User: The target is a CHCH domain-containing protein from Metakinetoplastina.

Target sequence: MVFSMDSNICDEEVTTWRKCIERNLGDHKLEKKCSAELALFDRCIASWRLNGAKEVKIKGESEGEPPPQCAALSCLIGTCLRNTDYDFSRCKVPMQYFKHCVKSFYGSEYVV

Starting nanobody, numbered sequentially: QVQLQESGGGLVQPGGSLRLSCAASGFPVIFPFTSWVRQAPGEGREWVSSILLFGGRTYYADSVKGRFTIARDNVKNTLYLLMDSLKSDDTAVYYCARGWDGVDLEGASWGQGTQVTVSS

Computed backbone of the complex, before any changes:
């Protein structure tokens, strides 16, 4: 099986995961409700890393740009903040999920 | 590590204006937003404004909406807070912050702060 180094890597898995997150924004059970979608994403990333991720980044040096697959997850952070009247403590899960997405594609050195 | 330095604070009369700057240096890191947070004497930290780095969407606390503008110069990697129509209630130390939780600054990169004093 041959992985491409382009922006399509695990794109379906991120999209399915993002849609689950969006449906469950603000729900305290979000992590449980979307755990299957997260697991599918993690499995796709593991497969990609075993089969073709000889370069640890999808693109070269990126100053502040996330993997293209992860960009829509950051929009959900904004949606969560608006919906909770900017209660950041209620939006920690979408923030952690965006961080996980970036770490999965680019590695820990690109997240705080 | 990202290093942040705020500047542009000072003493201003009510109704006045200031522009705060936050210069960033250090390793390039990816984070969802960068923010201004303020702390008045004897008070807890109050979120003021954020800009979501991917898409450029801006957010403001109700107390500053319409008076403050957050902006980012991507070329200089500098965050700004343009403050108009300042009130005595705006007196505080203003911090810029980068991290995954714009209110809880543990684990966030943030600076030393810049004092804004609004006094007649």
């Amino acid at each position: 099986m041959v992985f491409s180094m382009d922006s399509n890597i695990c794109d379906e898995e991120v999209t399915t995961w993002r849609k689950c997150i969006e449906r469950n924004l603000g729900d305290h059970k979000l992590e449980k409700k979307c755990s299957a979608e997260l697991a599918l994403f993690d499995r796709c990333i593991a497969s990609w890393r075993l089969n073709g991720a000889k370069e640890v980044k999808i693109k070269g040096e990126s100053e502040g740009e996330p993997p293209p697959q992860c960009a829509a997850l950051s929009c959900l952070i904004g949606t969560c903040l608006r919906n909770t009247d900017y209660d950041f403590s209620r939006c920690k899960v979408p923030m952690q999920y965006f961080k996980h997405c970036v770490k999965s594609f680019y590695g820990s050195e690109y997240v705080v | 590590q990202v290093q942040l330095q705020e500047s542009g604070g000072g003493l201003v009369q009510p109704g006045g204006s200031l522009r705060l700057s936050c210069a960033a240096s250090g390793f390039p890191v990816i984070f969802p937003f960068t923010s201004w947070v303020r702390q008045a004497p004897g008070e807890g930290r109050e979120w003021v404004s954020s800009i979501l780095l991917f898409g450029g969407r801006t957010y403001y606390a109700d107390s500053v909406k319409g008076r403050f503008t957050i902006a980012r110069d991507n070329v200089k990697n500098t965050l700004y807070l343009l403050m108009d129509s300042l009130k005595s209630d705006d007196t505080a130390v203003y911090y810029c912050a980068r991290g995954w939780d714009g209110v809880d600054l543990e684990g966030a990169s943030w600076g030393q702060g810049t004092q804004v004093t609004v006094s007649s």

All structures and binding effects here are inferred by computation rather than observed. How does the mutant V29D/W100Y/V103F fare?

Reply: It ranks lower than the start. It puts a charge into CDR1 and alters two hydrophobic side chains in CDR3, but neither design has a reliable placement on the target, so contacts cannot explain the drop.

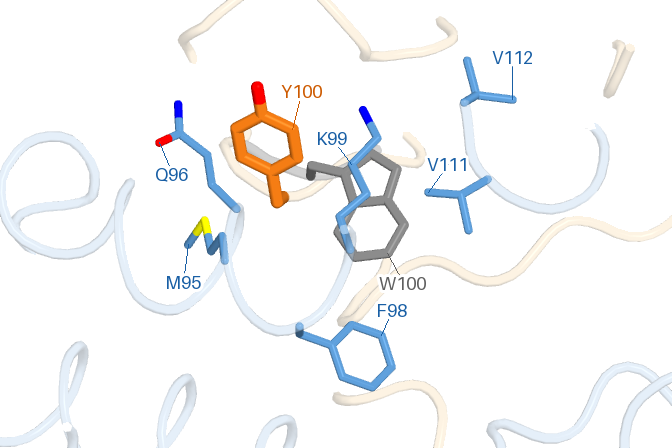
W100Y near target Phe98, Lys99 and Val111, with the old side chain gray, the new one orange and target residues blue. In every panel, a dashed line is a polar contact in that particular model; the discussion ignores those that don't recur across predictions.

User: What about V103I alone?

Reply: It ranks about level with the start. Isoleucine lengthens this branched CDR3 side chain by one carbon, and the binding mode remains uncertain.

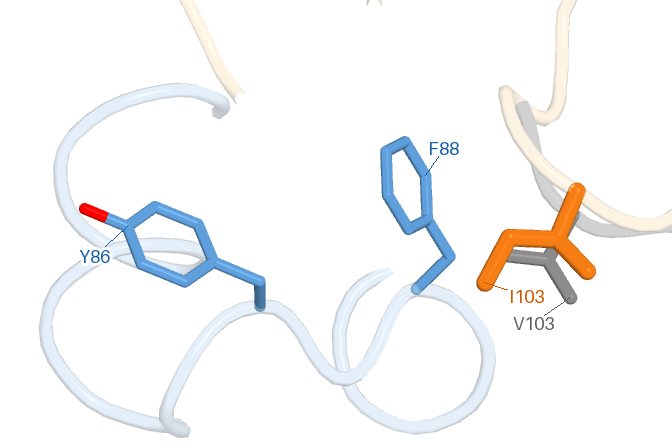
V103I beside target Tyr86 and Phe88.

User: And L52V/F54Y/Y59R?

Reply: The ranking is essentially unchanged. CDR2 receives a shorter aliphatic side chain, a ring hydroxyl and a positive charge, without settling into a dependable fit. The start stays the best design so far.

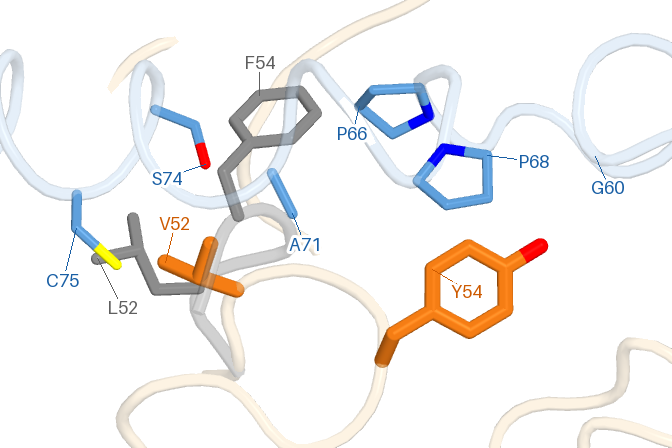
F54Y and L52V with target Pro66, Ala71 and Ser74.

User: What does F33R/F54E/D104F do?

Reply: It underperforms the start in silico. Rings in CDR1 and CDR2 become charged side chains, while a CDR3 acid becomes a ring. The modelled complex is too uncertain to show which change matters.

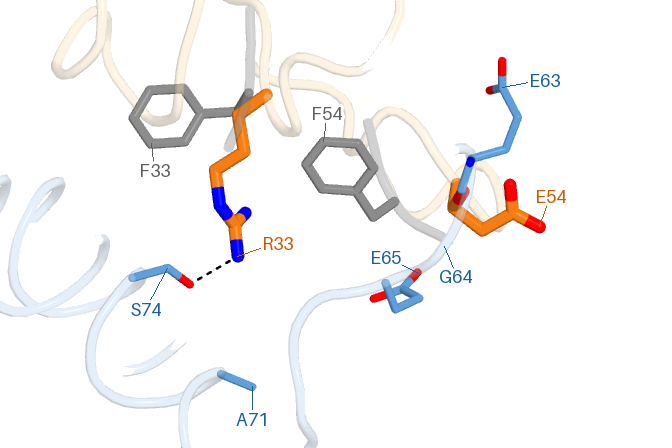
F54E and F33R with target Glu63, Glu65 and Ser74.

User: How does L52G/F54M/D101G compare?

Reply: It ranks lower. Methionine replaces a CDR2 ring, and glycines remove side chains from CDR2 and CDR3. The loops may become too flexible, though there is no trustworthy structure to support that.

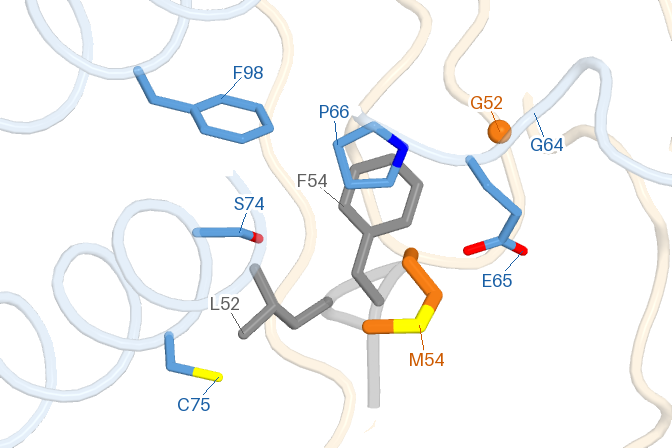
F54M and L52G near target Pro66, Ser74 and Phe98.

User: What happens with I30G?

Reply: This mutant ranks below the start. CDR1 gives up a hydrophobic side chain for backbone freedom, but no particular lost contact can be identified.

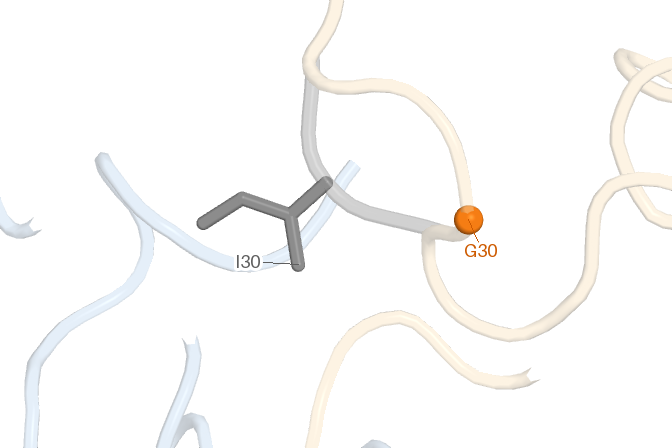
I30G, with no target residue close enough to be drawn.

User: And W100R?

Reply: It underperforms in silico. That suggests this CDR3 position prefers a large aromatic ring to a flexible positive side chain, although its partners on the target are unclear in both designs.

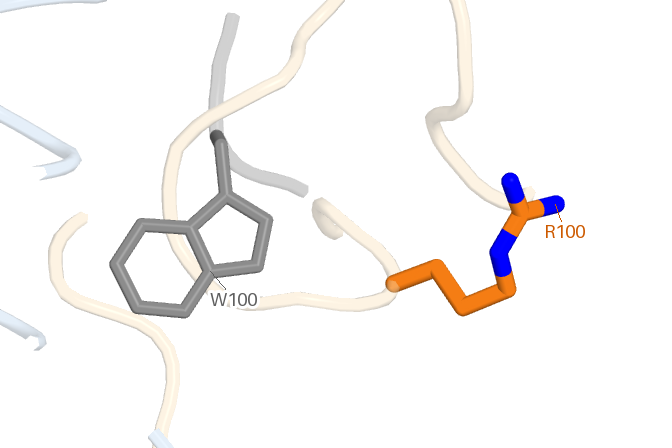
W100R, with no target residue within drawing range.

User: Does S50V make a difference?

Reply: Hardly any: it ranks alongside the start and is not kept. The valine replacing this small polar CDR2 residue has no consistent contact with the target, which may be why.

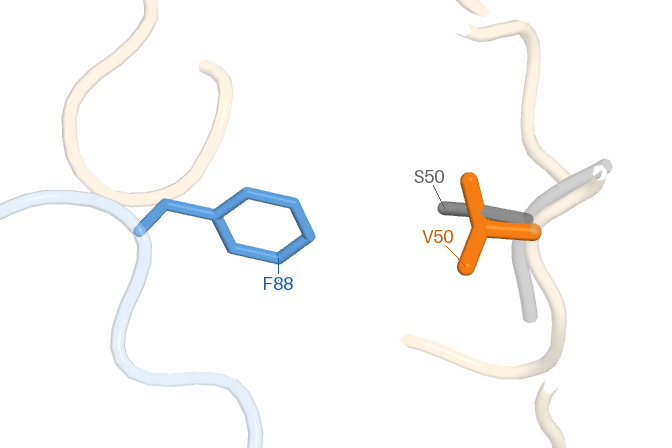
S50V with target Phe88.

User: How about P28E/Y59S/V103S?

Reply: It ranks lower. CDR1 trades a rigid proline for an acid, and serines reduce the nonpolar surface of CDR2 and CDR3. With the nanobody's position unresolved, the cause stays open.

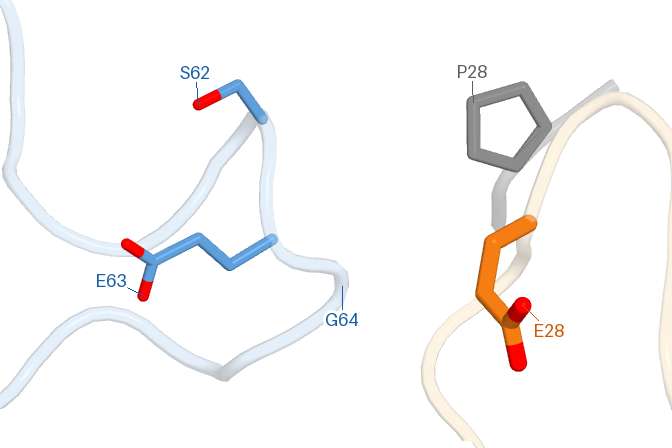
P28E near target Ser62, Glu63 and Gly64.

User: What comes of P28T/F54I?

Reply: It roughly ties with the start, which remains the best design so far. In CDR1, Thr28 grazes target Glu109 and Tyr110, while Ile54 in CDR2 rests against target Pro66, Ala71 and Ser74. These contacts bring no evident advantage.

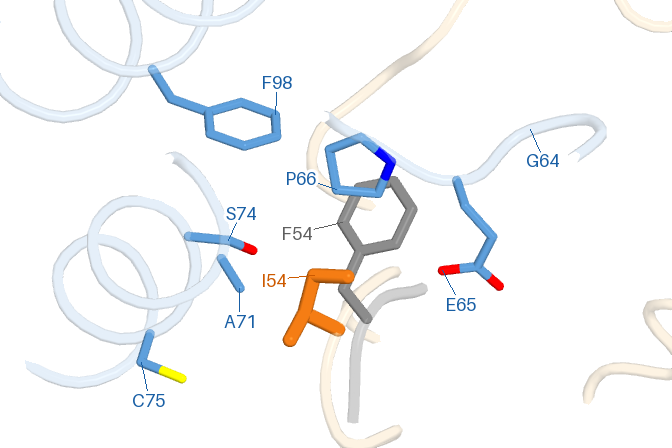
F54I beside target Pro66, Ala71 and Ser74.

User: And V29F/I30G/F54R?

Reply: The mutant underperforms the start in silico. Bulk in CDR1 moves from position 30 to 29, and CDR2 gains a positive charge. No credible arrangement emerges to explain the result.

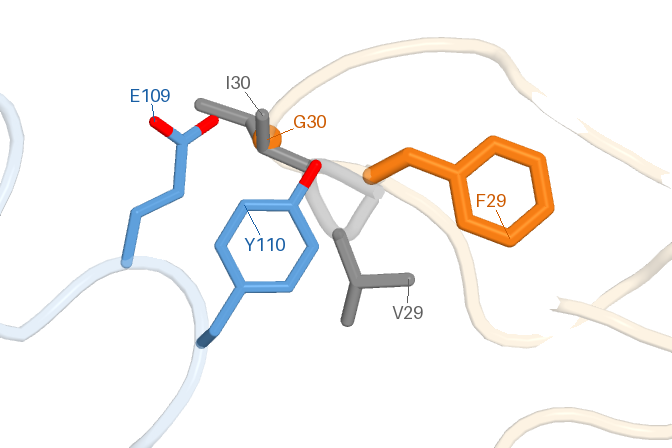
I30G and V29F with target Glu109 and Tyr110.

User: What does R57E/V103L do?

Reply: It ranks far higher and becomes the best design so far. Where the start had no dependable contacts, Glu57 in CDR2 forms a salt bridge with target Arg82, and Leu103 in CDR3 lies against target Phe88, Ser89 and Lys92. Reversing the charge plausibly turns repulsion from that target arginine into attraction, while leucine offers nonpolar surface to the phenylalanine ring. The changes arrive together, so neither earns the credit alone.

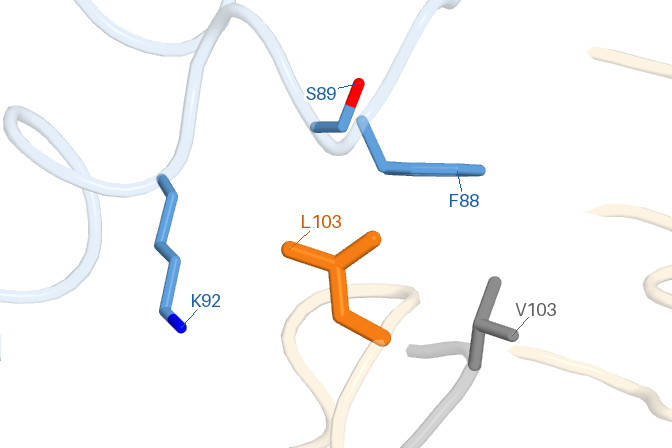
V103L beside target Phe88, Ser89 and Lys92.

User: On that background, how does I30G/F54S/L103V fare?

Reply: It outperforms the R57E/V103L design in silico, and all three changes carry forward alongside Glu57. The nanobody's Ile30 lay against the target loop from Gly64 to Pro66, as well as Phe98, Val102, Tyr106 and Tyr110, with a backbone hydrogen bond to that last tyrosine. Gly30 instead bonds to the backbone of target Gly64. In CDR2, Ser54 donates or accepts a hydrogen bond at target Ser74, where Phe54 had leaned on that serine and Pro66. The restored Val103 in CDR3 keeps only target Phe88.

The nanobody also shifts: its Val29 reaches target Tyr110, and its Tyr59 reaches target Leu81 and Phe88. Its Phe27 and Pro28 lose their packing around target Tyr110. Smaller side chains may permit this new seating. Since I30G alone hurt the start, its effect probably depends on the surrounding sequence, or the other changes outweigh it.

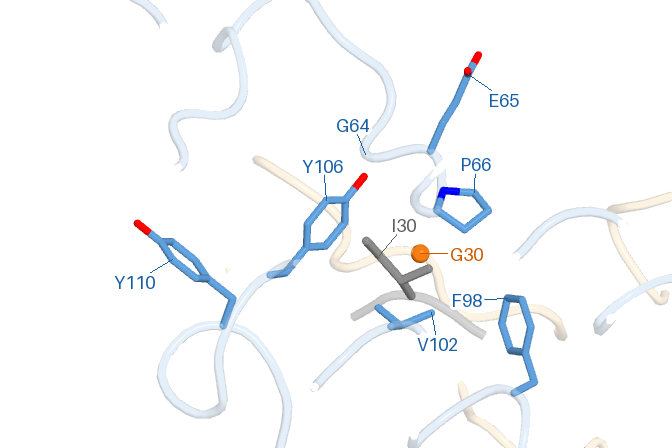
I30G with target Gly64, Pro66, Phe98 and Tyr110.

User: What about Y59D/W100Y/G107P?

Reply: It ranks far lower than the best design so far, and the complex is no longer well defined. The nanobody's Tyr59 had covered target Leu81, Tyr86 and Phe88, and its Trp100 had met target Phe98, Lys99, Val102 and Val111. An acid and a smaller ring probably suit those largely nonpolar patches poorly. Gly107 in CDR3 only brushed target Val112, but proline could distort the loop. The three effects cannot be separated.

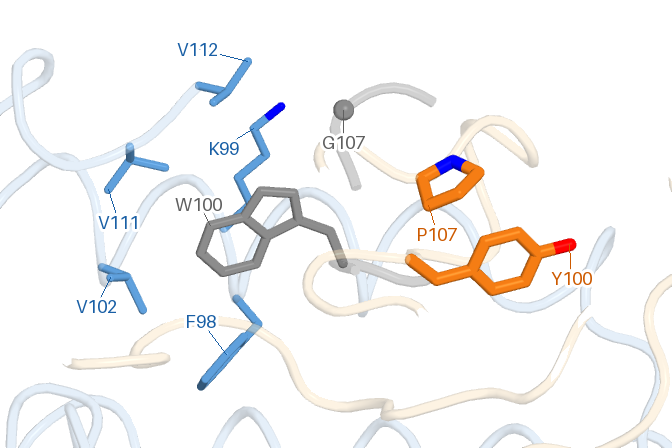
W100Y and G107P with target Phe98, Lys99, Val111 and Val112.

User: How does P28D compare?

Reply: It ranks higher, making it the best design so far. In CDR1, Pro28 touched target Glu63 and Gly64, whereas Asp28 keeps only the glycine. The neighbouring nanobody residue Val29 gains packing against target Tyr106. No salt bridge appears for the aspartate, so the benefit may come from releasing proline's constraint and letting the loop settle.

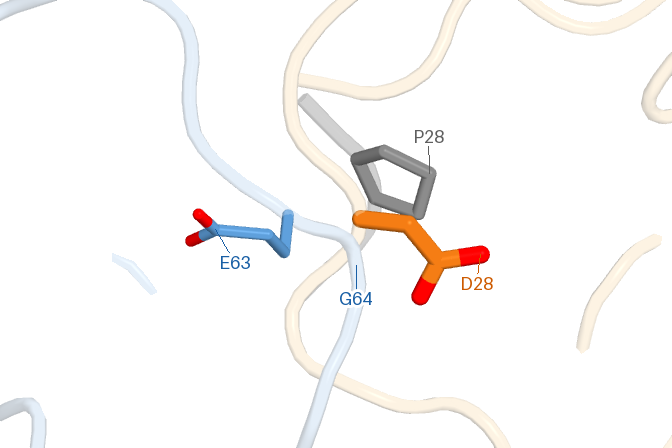
P28D beside target Glu63 and Gly64.

User: With Asp28 in the nanobody, what does F33S do?

Reply: It underperforms by a wide margin in silico. Phe33 in CDR1 sat against Ile77, Leu81, Phe88 and Met95, a hydrophobic patch on the target's helices. Serine is small and polar, and the mutant has no reliable placement. As the only change, it points to this ring as a likely anchor.

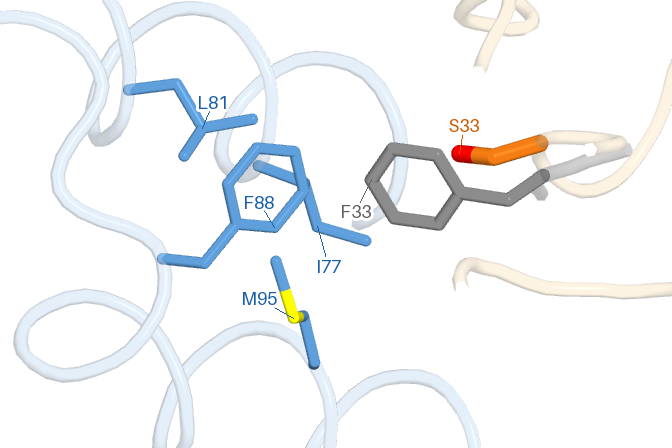
F33S with target Ile77, Leu81, Phe88 and Met95.

User: And V29S/G30I?

Reply: This ranks far lower and is not kept. The nanobody's Val29 nestled among target Tyr106, Tyr110 and Val111, while Ser29 merely skims target Glu109, Tyr110 and Val112. Its Ile30 recovers much of the earlier packing and the backbone hydrogen bond to target Tyr110, where glycine made only light contact.

The nanobody moves as well. Its Trp47 gains target Tyr86 and Phe88, and its Tyr59 trades target Leu81 for Gly78, but its Leu52 and Glu57 lose their packing against target Ile77 and Arg82, respectively. The new contacts apparently fail to make up for those lost, though neither change can be blamed alone.

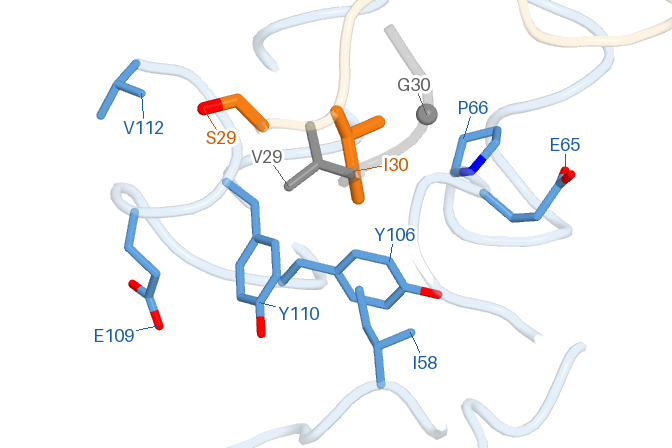
G30I and V29S near target Pro66, Tyr106 and Tyr110.

User: What happens with V29F/W100S/G102M?

Reply: The mutant heavily underperforms the best design so far in silico, and its binding mode becomes uncertain. Phenylalanine may be too large where the nanobody's Val29 fitted against the target tyrosines. In CDR3, serine removes the ring that covered target Phe98 and its neighbours, and methionine adds bulk where Gly102 lay just within reach of target Phe88. Any of these could contribute.

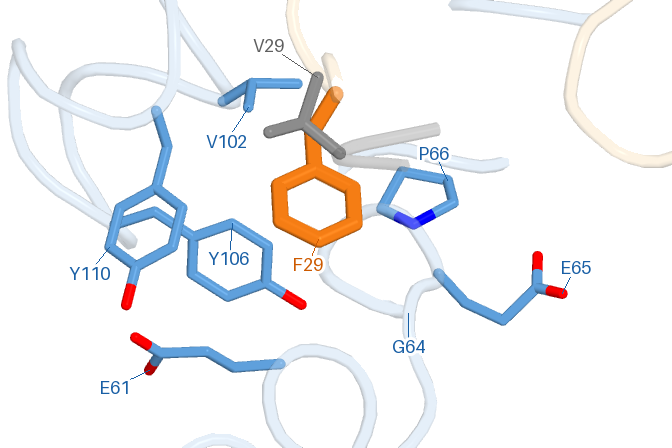
V29F with target Pro66, Val102, Tyr106 and Tyr110.

User: How about G26K?

Reply: It ranks far lower, with no convincing fit to the target. Gly26 in CDR1 made only glancing contact with target Glu61, so contacts do not explain the loss. Lysine might seem a good partner for that acid, but the loop may need a backbone shape that glycine adopts more easily.

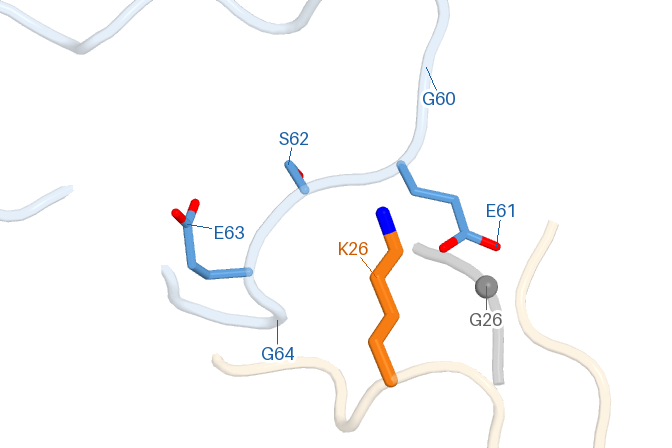
G26K near target Glu61, Ser62 and Glu63.

User: Which design is best overall?

Reply: The one carrying P28D/I30G/F54S/R57E, with position 103 back at its original valine. It ranks far higher than the start, and its interface is predicted with confidence.

Its sequence: QVQLQESGGGLVQPGGSLRLSCAASGFDVGFPFTSWVRQAPGEGREWVSSILLSGGETYYADSVKGRFTIARDNVKNTLYLLMDSLKSDDTAVYYCARGWDGVDLEGASWGQGTQVTVSS

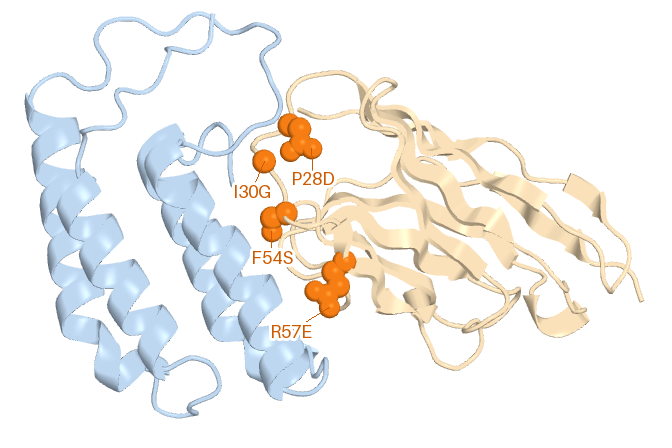
The whole final complex, with the target pale blue, the nanobody pale orange and the side chains that differ from the start as orange spheres.

User: What does this target want from a binder?

Reply: The predictions favor a hydrophobic core flanked by acids. The nanobody's Phe33 covers target Ile77, Leu81, Phe88 and Met95, while its Trp100 covers target Phe98, Lys99, Val102 and Val111. Single changes support keeping a large aromatic side chain at both positions. The nanobody's Pro32, Leu52, Tyr59 and Val103 extend this nonpolar surface, and its compact Val29 fits against target Tyr106, Tyr110 and Val111.

For charge pairing, the models favor nanobody Glu57 opposite target Arg82, and nanobody Asp101 and Asp104 opposite target Lys92, though no mutant isolates these salt bridges. In CDR1 they prefer glycine at 26 and aspartate over proline at 28. Small residues at nanobody positions 30 and 54 are supported only in combination with other changes.

To preserve predicted binding, avoid small polar or charged replacements for the aromatic anchors, and avoid lysine at nanobody position 26. Be wary, too, of changing the size or polarity of its Val29 or putting an acid in place of its Tyr59, although that evidence comes from mutants with several changes.